The binder, a nanobody, covered a surface made of the target's N-terminal strands and a neighboring helix, where hydrophobic side chains lay among acidic and basic ones. The target was a STAS/SEC14 domain-containing protein from Thermonema.

Target sequence: MSAEILLNSDVARIEYLPQDSFLKLTLIGNLDKEDYQSTWNFLLDCITEKQPKKILVDQRPMTKASIESRAWLLVKWLPKFKSKVTHPTKVAVLFSKSLAVKIGGEFLVNAASKEVETAQLQVFQDENEAIHWLQE

Starting nanobody: EVQLQESGGGLVQAGGSLRLSCAASGSSISNRLVGWYRQAPGKQREVVAVISSEDRIHYVDSVKGRFTISRDNAKNTVYLQMNSLKPEDTAVYYCNVSSRGPGKASEWGKGTLVTVSS

Here is the predicted structure of the unmutated complex.
């Protein structure tokens, strides 16, 4: 079963593997506010439609995302995600190597873990560890 | 569950235009993620344009500004308007409609050939 590529741009890629019920977001480079919000909103549409059991957010190739973008994700995006995830879902987040993005990402994952009861969220630095955990 | 029939392909000169249609039957596409993909000879199938259930649209960078995806829910049909065509746009174009639920593969049309001559 081949991957279905749902978004492929200079700043992001969304891939779906139906056999594994697996959705992957990869963030790349410097995302301005518009690219960040459009990418995450499109991801939410994909989540809603595909209802994946496993989600991987790979932020390692991302070099910059503003404080405003991270705040938007927590305040605006996360409540919508909570309302759309109605079955047990695992979400693995791979950290960006940028310290500022890493700190913001850890805060977001911790906040999301407290708010979204249907999802298990965990942070990783190694992709193989993340994939192994998603398969558990 | 859904059957897809593409049309509108053909031979066109570089700089020309074509409009592809994908008529769906069996189920409504109005609340589905739908898209156009293409496969050039010897290449893997690639995404061209996708429109979400909320009508958010993504285009691959190579077609931005030249191609427009749209959906007519009343006709249960998806379109791809292709302007300023280039020889590198030559491919079989497939429409794709998502299947709902975890682990379900999307539905594909049979494809329509677009040939852009230089």
């Amino acid at each position: 079963m081949s991957a279905e590529i749902l978004l492929n741009s200079d700043v992001a890629r969304i891939e779906y593997l139906p056999q594994d019920s697996f959705l992957k977001l990869t963030l790349i480079g410097n995302l301005d506010k518009e690219d960040y919000q459009s990418t995450w909103n499109f991801l939410l549409d994909c989540i809603t439609e595909k209802q994946p059991k496993k989600i991987l957010v790979d932020q390692r190739p991302m070099t910059k995302a503003s404080i405003e973008s991270r705040a938007w994700l927590l305040v605006k995006w996360l409540p919508k995600f909570k309302s759309k995830v109605t079955h047990p879902t695992k979400v693995a987040v791979l950290f960006s190597k940028s310290l500022a993005v890493k700190i913001g990402g850890e805060f977001l994952v911790n906040a999301a873990s407290k708010e979204v009861e249907t999802a298990q969220l965990q942070v990783f630095q190694d992709e193989n560890e993340a994939i192994h955990w998603l398969q558990e | 569950e859904v059957q897809l029939q593409e049309s509108g392909g053909g031979l066109v000169q570089a700089g020309g235009s074509l409009r592809l249609s994908c008529a769906a039957s069996g189920s409504s596409i109005s609340n589905r993620l739908v898209g156009w993909y293409r496969q050039a000879p010897g290449k893997q199938r690639e995404v061209v344009a996708v429109i979400s259930s909320e009508d958010r649209i993504h285009y691959v960078d190579s077609v931005k500004g030249r191609f427009t995806i749209s959906r007519d829910n009343a006709k249960n049909t998806v379109y791809l308007q292709m302007n300023s065509l280039k020889p590198e746009d030559t491919a079989v174009y497939y429409c794709n409609v998502s299947s709902r639920g975890p682990g379900k593969a999307s539905e594909w049309g049979k494809g329509t050939l677009v040939t852009v001559s230089s």

Every structure and every effect on binding described here was computed, and none was measured. Residues are numbered sequentially along each chain, not by an antibody scheme. Each candidate carried one substitution and was compared with the parent, the best design up to that point. Only a predicted gain replaced the parent.

## Candidate 1: L33D

The binder's L33, in CDR1, rested against C46 and E49 on the target's helix. Replacing it with aspartate brought a large predicted loss. The complex could no longer be modelled with confidence, so the new contacts were unknown. Aspartate probably both removed hydrophobic packing and set a negative charge beside the target's E49.

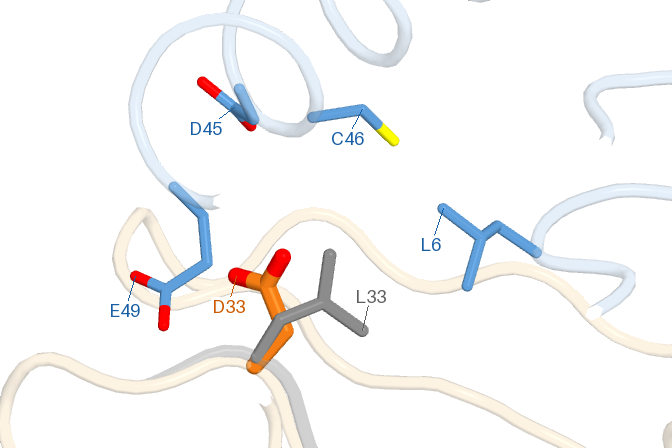
L33D laid onto the parent's pose near L6, D45, C46 and E49, with the old side chain gray, the new one orange and target residues blue. Only one of the repeated predictions is pictured each time, with dashes for its possible hydrogen bonds; a bond that most other predictions lack is treated as absent in the text.

## Candidate 2: S98H

In CDR3, S98 lay against the target's E49 and hydrogen-bonded to it. With histidine there, computed binding went down sharply, and no reliable pose emerged. The imidazole ring may have been too bulky for a place that suited a small hydroxyl.

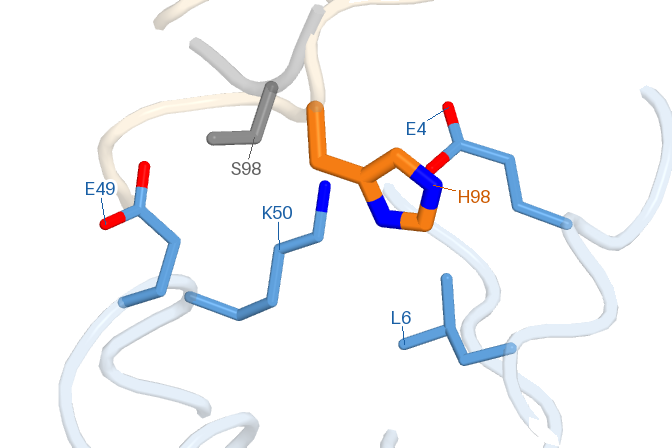
S98H laid onto the parent's pose, with the target's E4, L6, E49 and K50.

## Candidate 3: R56I

R56, in CDR2, stretched along the target's N41, F42 and D45 and formed a salt bridge with D45. Isoleucine gave a large predicted loss and left the binder's placement uncertain. A short, branched hydrocarbon could not pair with the aspartate, which was the likely cause.

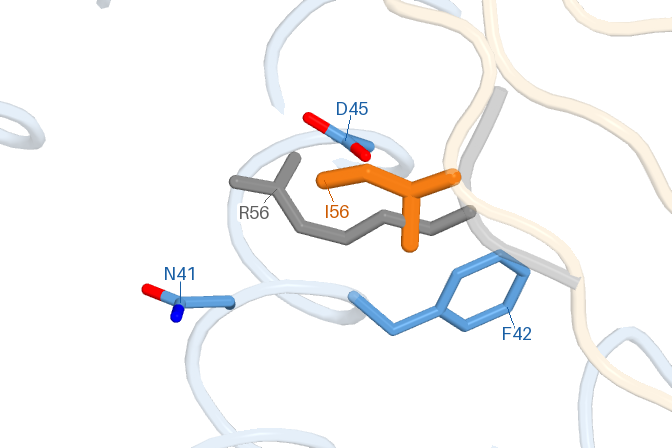
R56I beside the target's N41, F42 and D45.

## Candidate 4: P102N

The CDR3 residue P102, which contacted the target's Q51 and K53, became asparagine. Computed binding was essentially unchanged, and the parent stayed. N102 only grazed the target's Y16, S21, K50, Q51 and K53, while the binder's L33 picked up a contact with the target's L6. The proline's packing appeared to be dispensable.

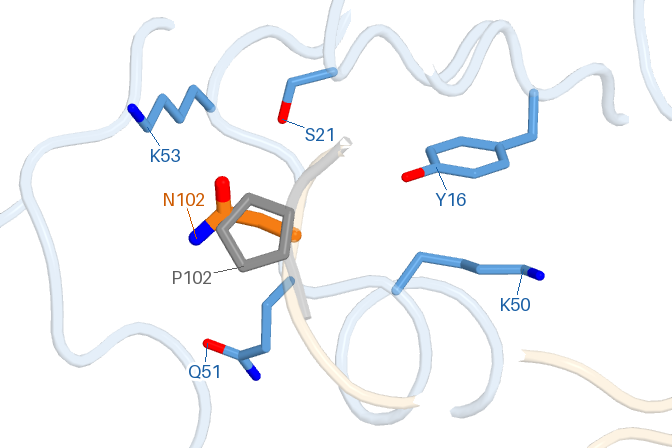
P102N with the target's Y16, S21, K50, Q51 and K53.

## Candidate 5: R56Y

This substitution put tyrosine in place of the arginine that bridged to the target's D45 and lay along N41 and F42. The predicted loss was large, with no dependable model of the complex. Since neither an aliphatic nor an aromatic side chain could stand in for R56, its positive charge and flexible reach probably mattered more than bulk.

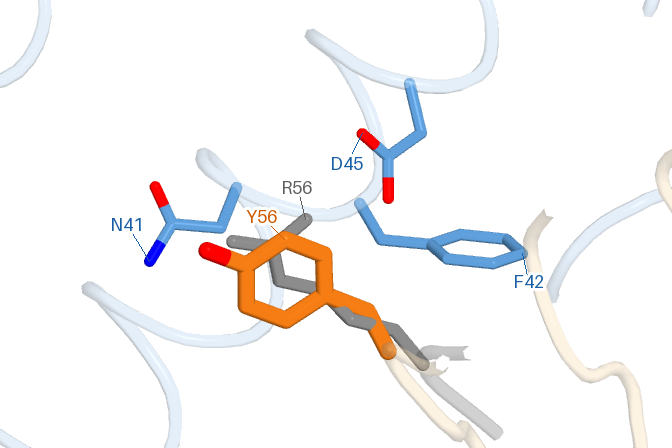
R56Y beside the target's N41, F42 and D45.

## Candidate 6: E54L

E54, also in CDR2, leaned on the target's D45 and was changed to leucine. Computed binding fell steeply, and the pose became uncertain. The contacts did not explain this, since removing an acid from beside another acid might have been expected to help. The glutamate may have supported the loop's shape or its contact with solvent.

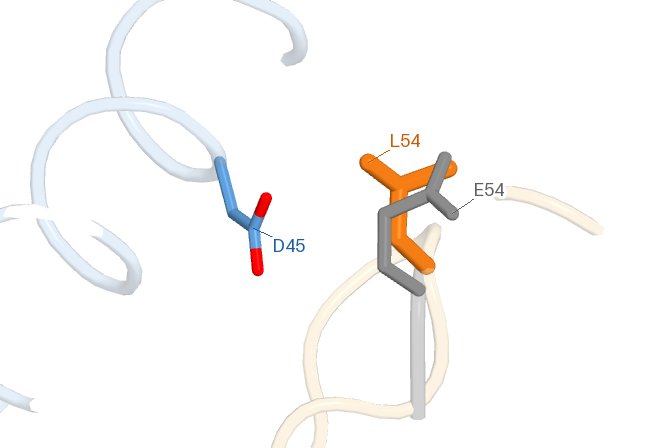
E54L next to the target's D45.

## Candidate 7: S52D

The CDR2 serine S52 touched the target's F42 and D45 and hydrogen-bonded to D45. Aspartate in its place produced a large predicted loss, again without a trustworthy pose. The substitution probably exchanged a hydrogen-bond donor for a carboxylate that repelled D45.

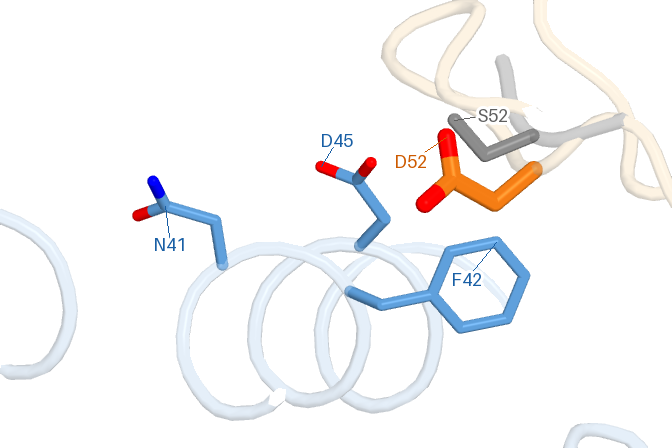
S52D laid onto the parent's pose, with the target's N41, F42 and D45.

## Candidate 8: V50M

V50, in CDR2, sat against the target's L6 and F42, a hydrophobic pair contributed by strand and helix. Methionine gave a predicted gain, and this candidate became the parent. M50 kept the contact with L6 but not with F42. The binder's L33 shifted from the target's C46 to L6, and its H58 lost touch with the target's S9. The longer, flexible side chain may have fitted the space around L6 better.

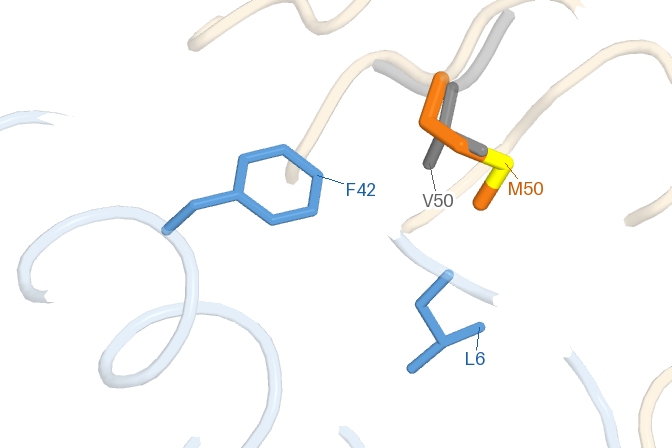
V50M with the target's L6 and F42.

## Candidate 9: S106K

S106, in CDR3, hydrogen-bonded to the target's E4 through both backbone and side chain, and also to K50. Computed binding went far down when it became lysine. K106 lay against E4 without those bonds or a salt bridge. The loop rearranged: the binder's S98 switched its hydrogen bond from E49 to E4, S99 gained a backbone bond to K50, and P102 and G103 lost their contacts with Q51 and Y16. A long cation near the target's K50 may have disturbed the network.

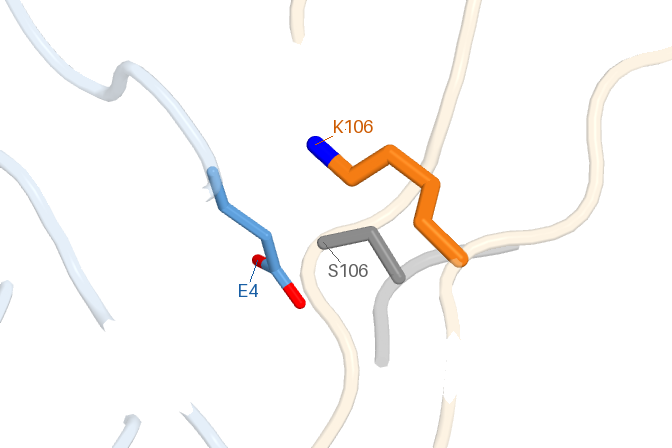
S106K near the target's E4, with the parent laid onto the new pose.

## Candidate 10: P102S

In the current parent, P102 rested on the target's Q51. A change to serine sent computed binding up, and it was carried forward alongside M50. S102 stayed against Q51 and added hydrogen bonds to that residue's backbone and to the target's S21, while the binder's L33 lost its packing on E49. The bonds may have helped, as may a change in loop shape, although asparagine had shown that removing proline was not sufficient.

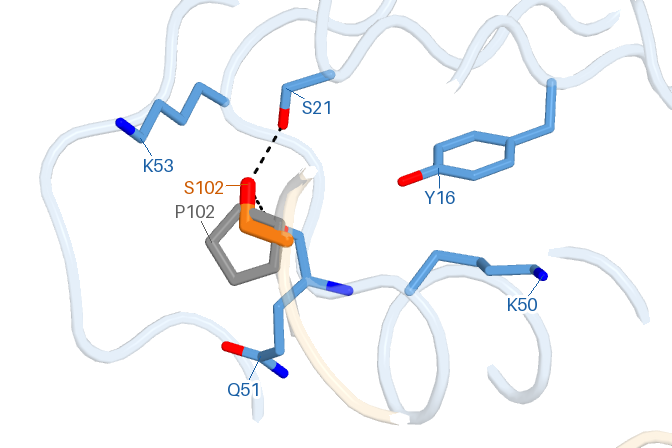
P102S with the target's Y16, S21, K50, Q51 and K53.

## Candidate 11: H58N

H58, at the end of CDR2, contacted the target's L7, N8 and F42 and hydrogen-bonded to the backbone of N8. Asparagine led to a predicted loss. N58 still touched L7 and F42 but no longer engaged N8, and a new contact between the binder's D61 and the target's D10 did not compensate. The shorter amide probably lacked the ring's reach to the strand backbone.

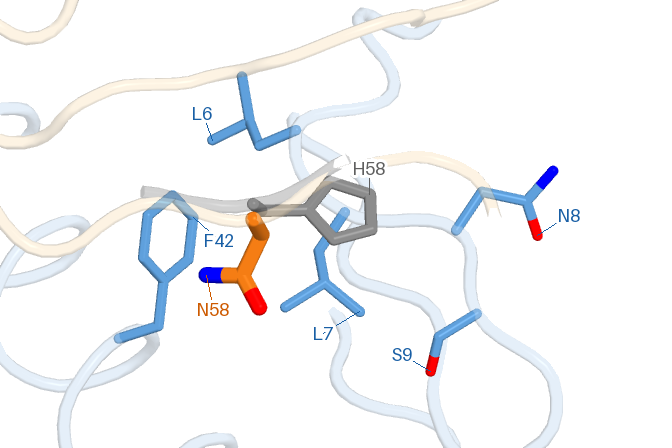
H58N with the target's L6, L7, N8, S9 and F42.

## Candidate 12: M50V

M50, which lay against the target's L6, was returned to valine, now with S102 present. Computed binding went down. V50 touched F42 instead of L6, and the binder's framework residue Y37 gained packing on the target's I5. Methionine was thus preferred in two backgrounds, plausibly because it filled the space beside L6 more fully.

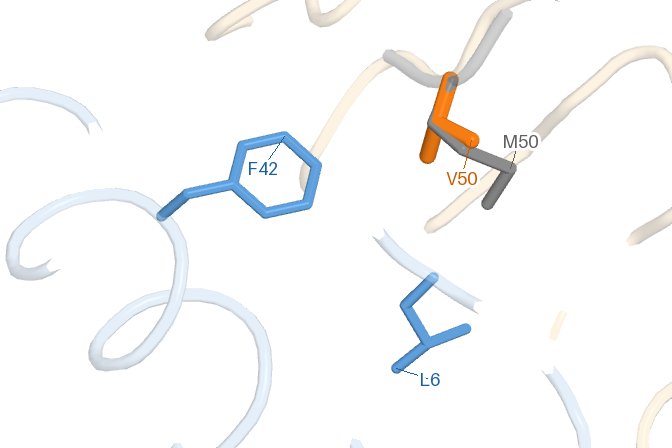
M50V with the target's L6 and F42.

## Candidate 13: S102D

S102, hydrogen-bonded to the target's S21 and the backbone of Q51, was replaced by aspartate. The result was a predicted gain, making this the new parent. D102 itself held no steady contact with the target. Elsewhere, the binder's L33 gained a backbone hydrogen bond to E49, V47 reached N8 and M50 regained F42, while S52 left F42 and S98 left E49. The benefit seemed indirect, perhaps from a reshaped CDR3, and the serine's hydrogen bonds were evidently not required.

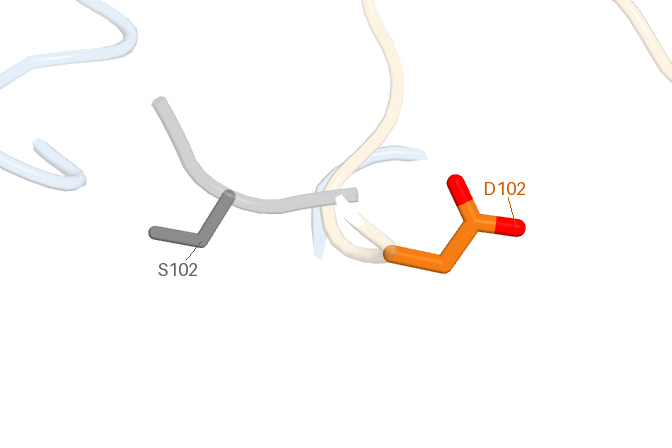
S102D with the parent laid onto the new pose, where no target residue was close enough to draw.

## Candidate 14: R32H

R32, in CDR1, only brushed the target's E49. Exchanging it for histidine caused a predicted loss. H32 was just as marginal a contact, but the binder's V47 lost the target's N8, and S99 lost its backbone bond to E4. Direct contacts offered little explanation, though arginine's charge may have attracted this acidic surface from a distance.

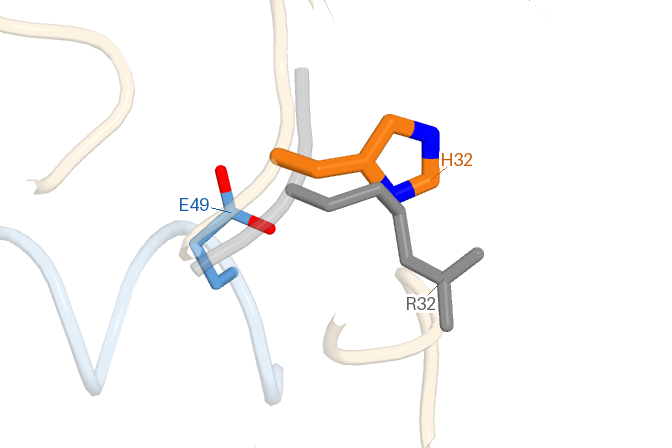
R32H near the target's E49.

## Candidate 15: S106E

By this stage S106 made only glancing contact with the target's E4. Glutamate left computed binding about level and was not kept. E106 lay against E4 despite their like charges, and the binder's M50 lost the target's F42. The contrast with lysine argued against simple charge pairing with E4, but the parents differed, and serine had been bonded to the target in the earlier one.

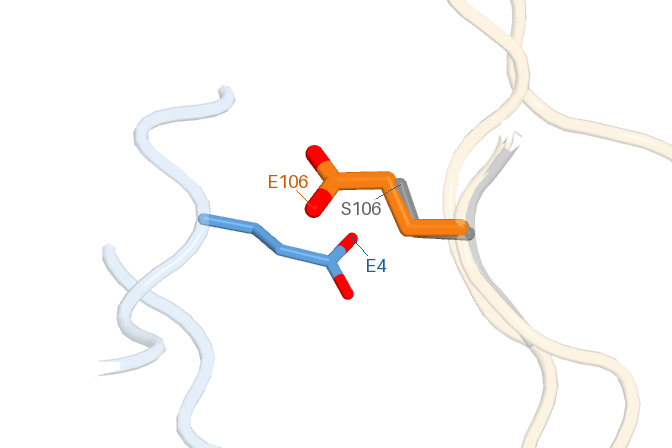
S106E beside the target's E4.

## Candidate 16: G101V

G101, in CDR3, formed a backbone-to-backbone hydrogen bond with the target's E49. On substitution with valine, computed binding dropped heavily. V101 had no lasting target contact. The binder's L33 lost F42 and traded its backbone bond to E49 for packing, V47 lost N8, and renewed contacts from S52 to F42 and S98 to E49 did not make up for this. Glycine probably allowed a close approach or backbone turn that a branched residue could not.

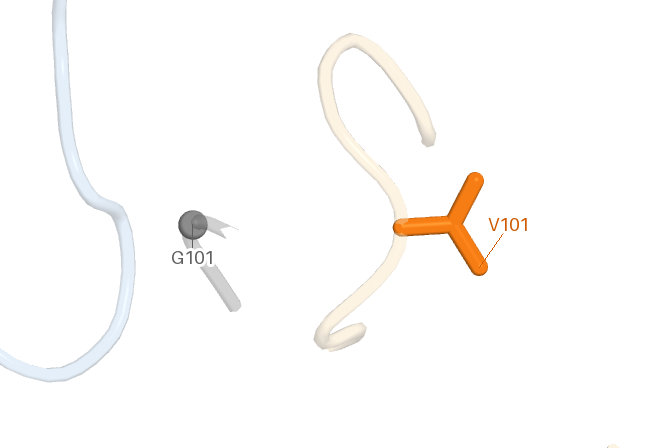
G101V with the parent laid onto the new pose, where no target residue was close enough to draw.

## Candidate 17: S99T

The backbone of S99, in CDR3, hydrogen-bonded to the target's E4 and K50, and its side chain also bonded to E4. Threonine brought a large predicted loss. T99 made none of these bonds and merely skimmed E49 and K50. The binder's L33 and S52 gained packing on E49 and F42 respectively, and V47 lost N8. Although the hydroxyl remained, the extra methyl likely crowded the loop out of position.

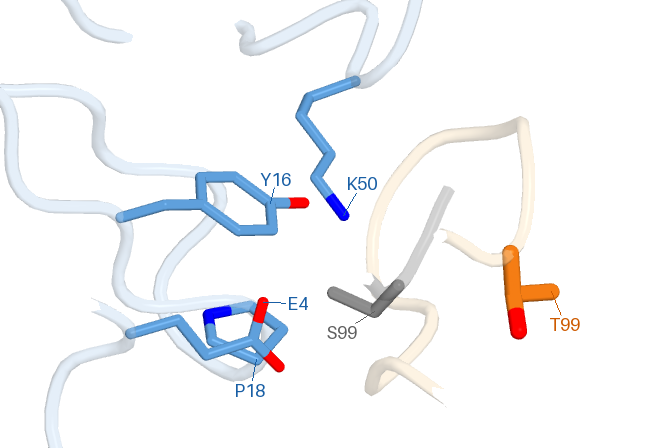
S99T with the target's E4, Y16, P18 and K50.

## The resulting design

The best design was candidate 13, which differed from the start by V50M and P102D, the latter reached through serine. It showed a large predicted gain over the starting nanobody, and its interface was modelled with confidence.

Final nanobody: EVQLQESGGGLVQAGGSLRLSCAASGSSISNRLVGWYRQAPGKQREVVAMISSEDRIHYVDSVKGRFTISRDNAKNTVYLQMNSLKPEDTAVYYCNVSSRGDGKASEWGKGTLVTVSS

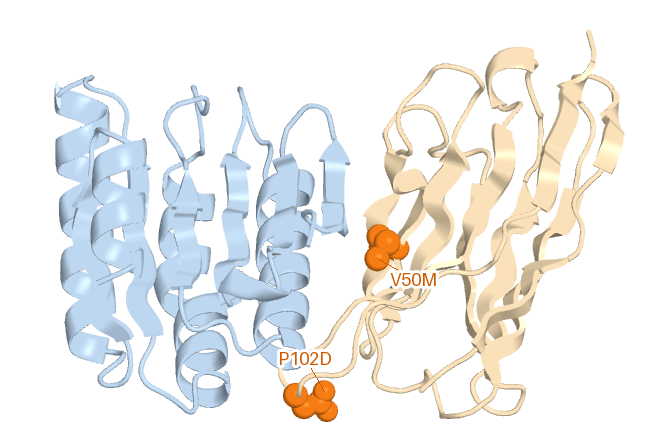
The whole final complex, with the target pale blue, the binder pale orange and the side chains that differ from the start as orange spheres.

## What the predictions favored

On the target's L6 and F42, the predictions favored hydrophobic cover from leucine at binder position 33 and methionine, rather than valine, at 50. Around the target's D45, they favored arginine at 56 for the salt bridge, serine at 52 as a small donor and, for unclear reasons, glutamate at 54. Along the N-terminal strands, histidine at 58 reached the backbone of N8. The framework's Y37 and D61 bonded to the backbones of I5 and D10, but were never varied.

Facing the target's E4, E49 and K50, the predictions favored a compact CDR3, with serines at 98 and 99 and glycine at 101 supplying hydrogen bonds. Aspartate did best at 102 without a steady contact of its own, and arginine was preferred to histidine at 32. The substitutions to avoid were acids at 33 or 52, uncharged replacements at 56, leucine at 54, asparagine at 58, lysine at 106, and added bulk at 98, 99 or 101, where even one methyl group could bring a large predicted loss.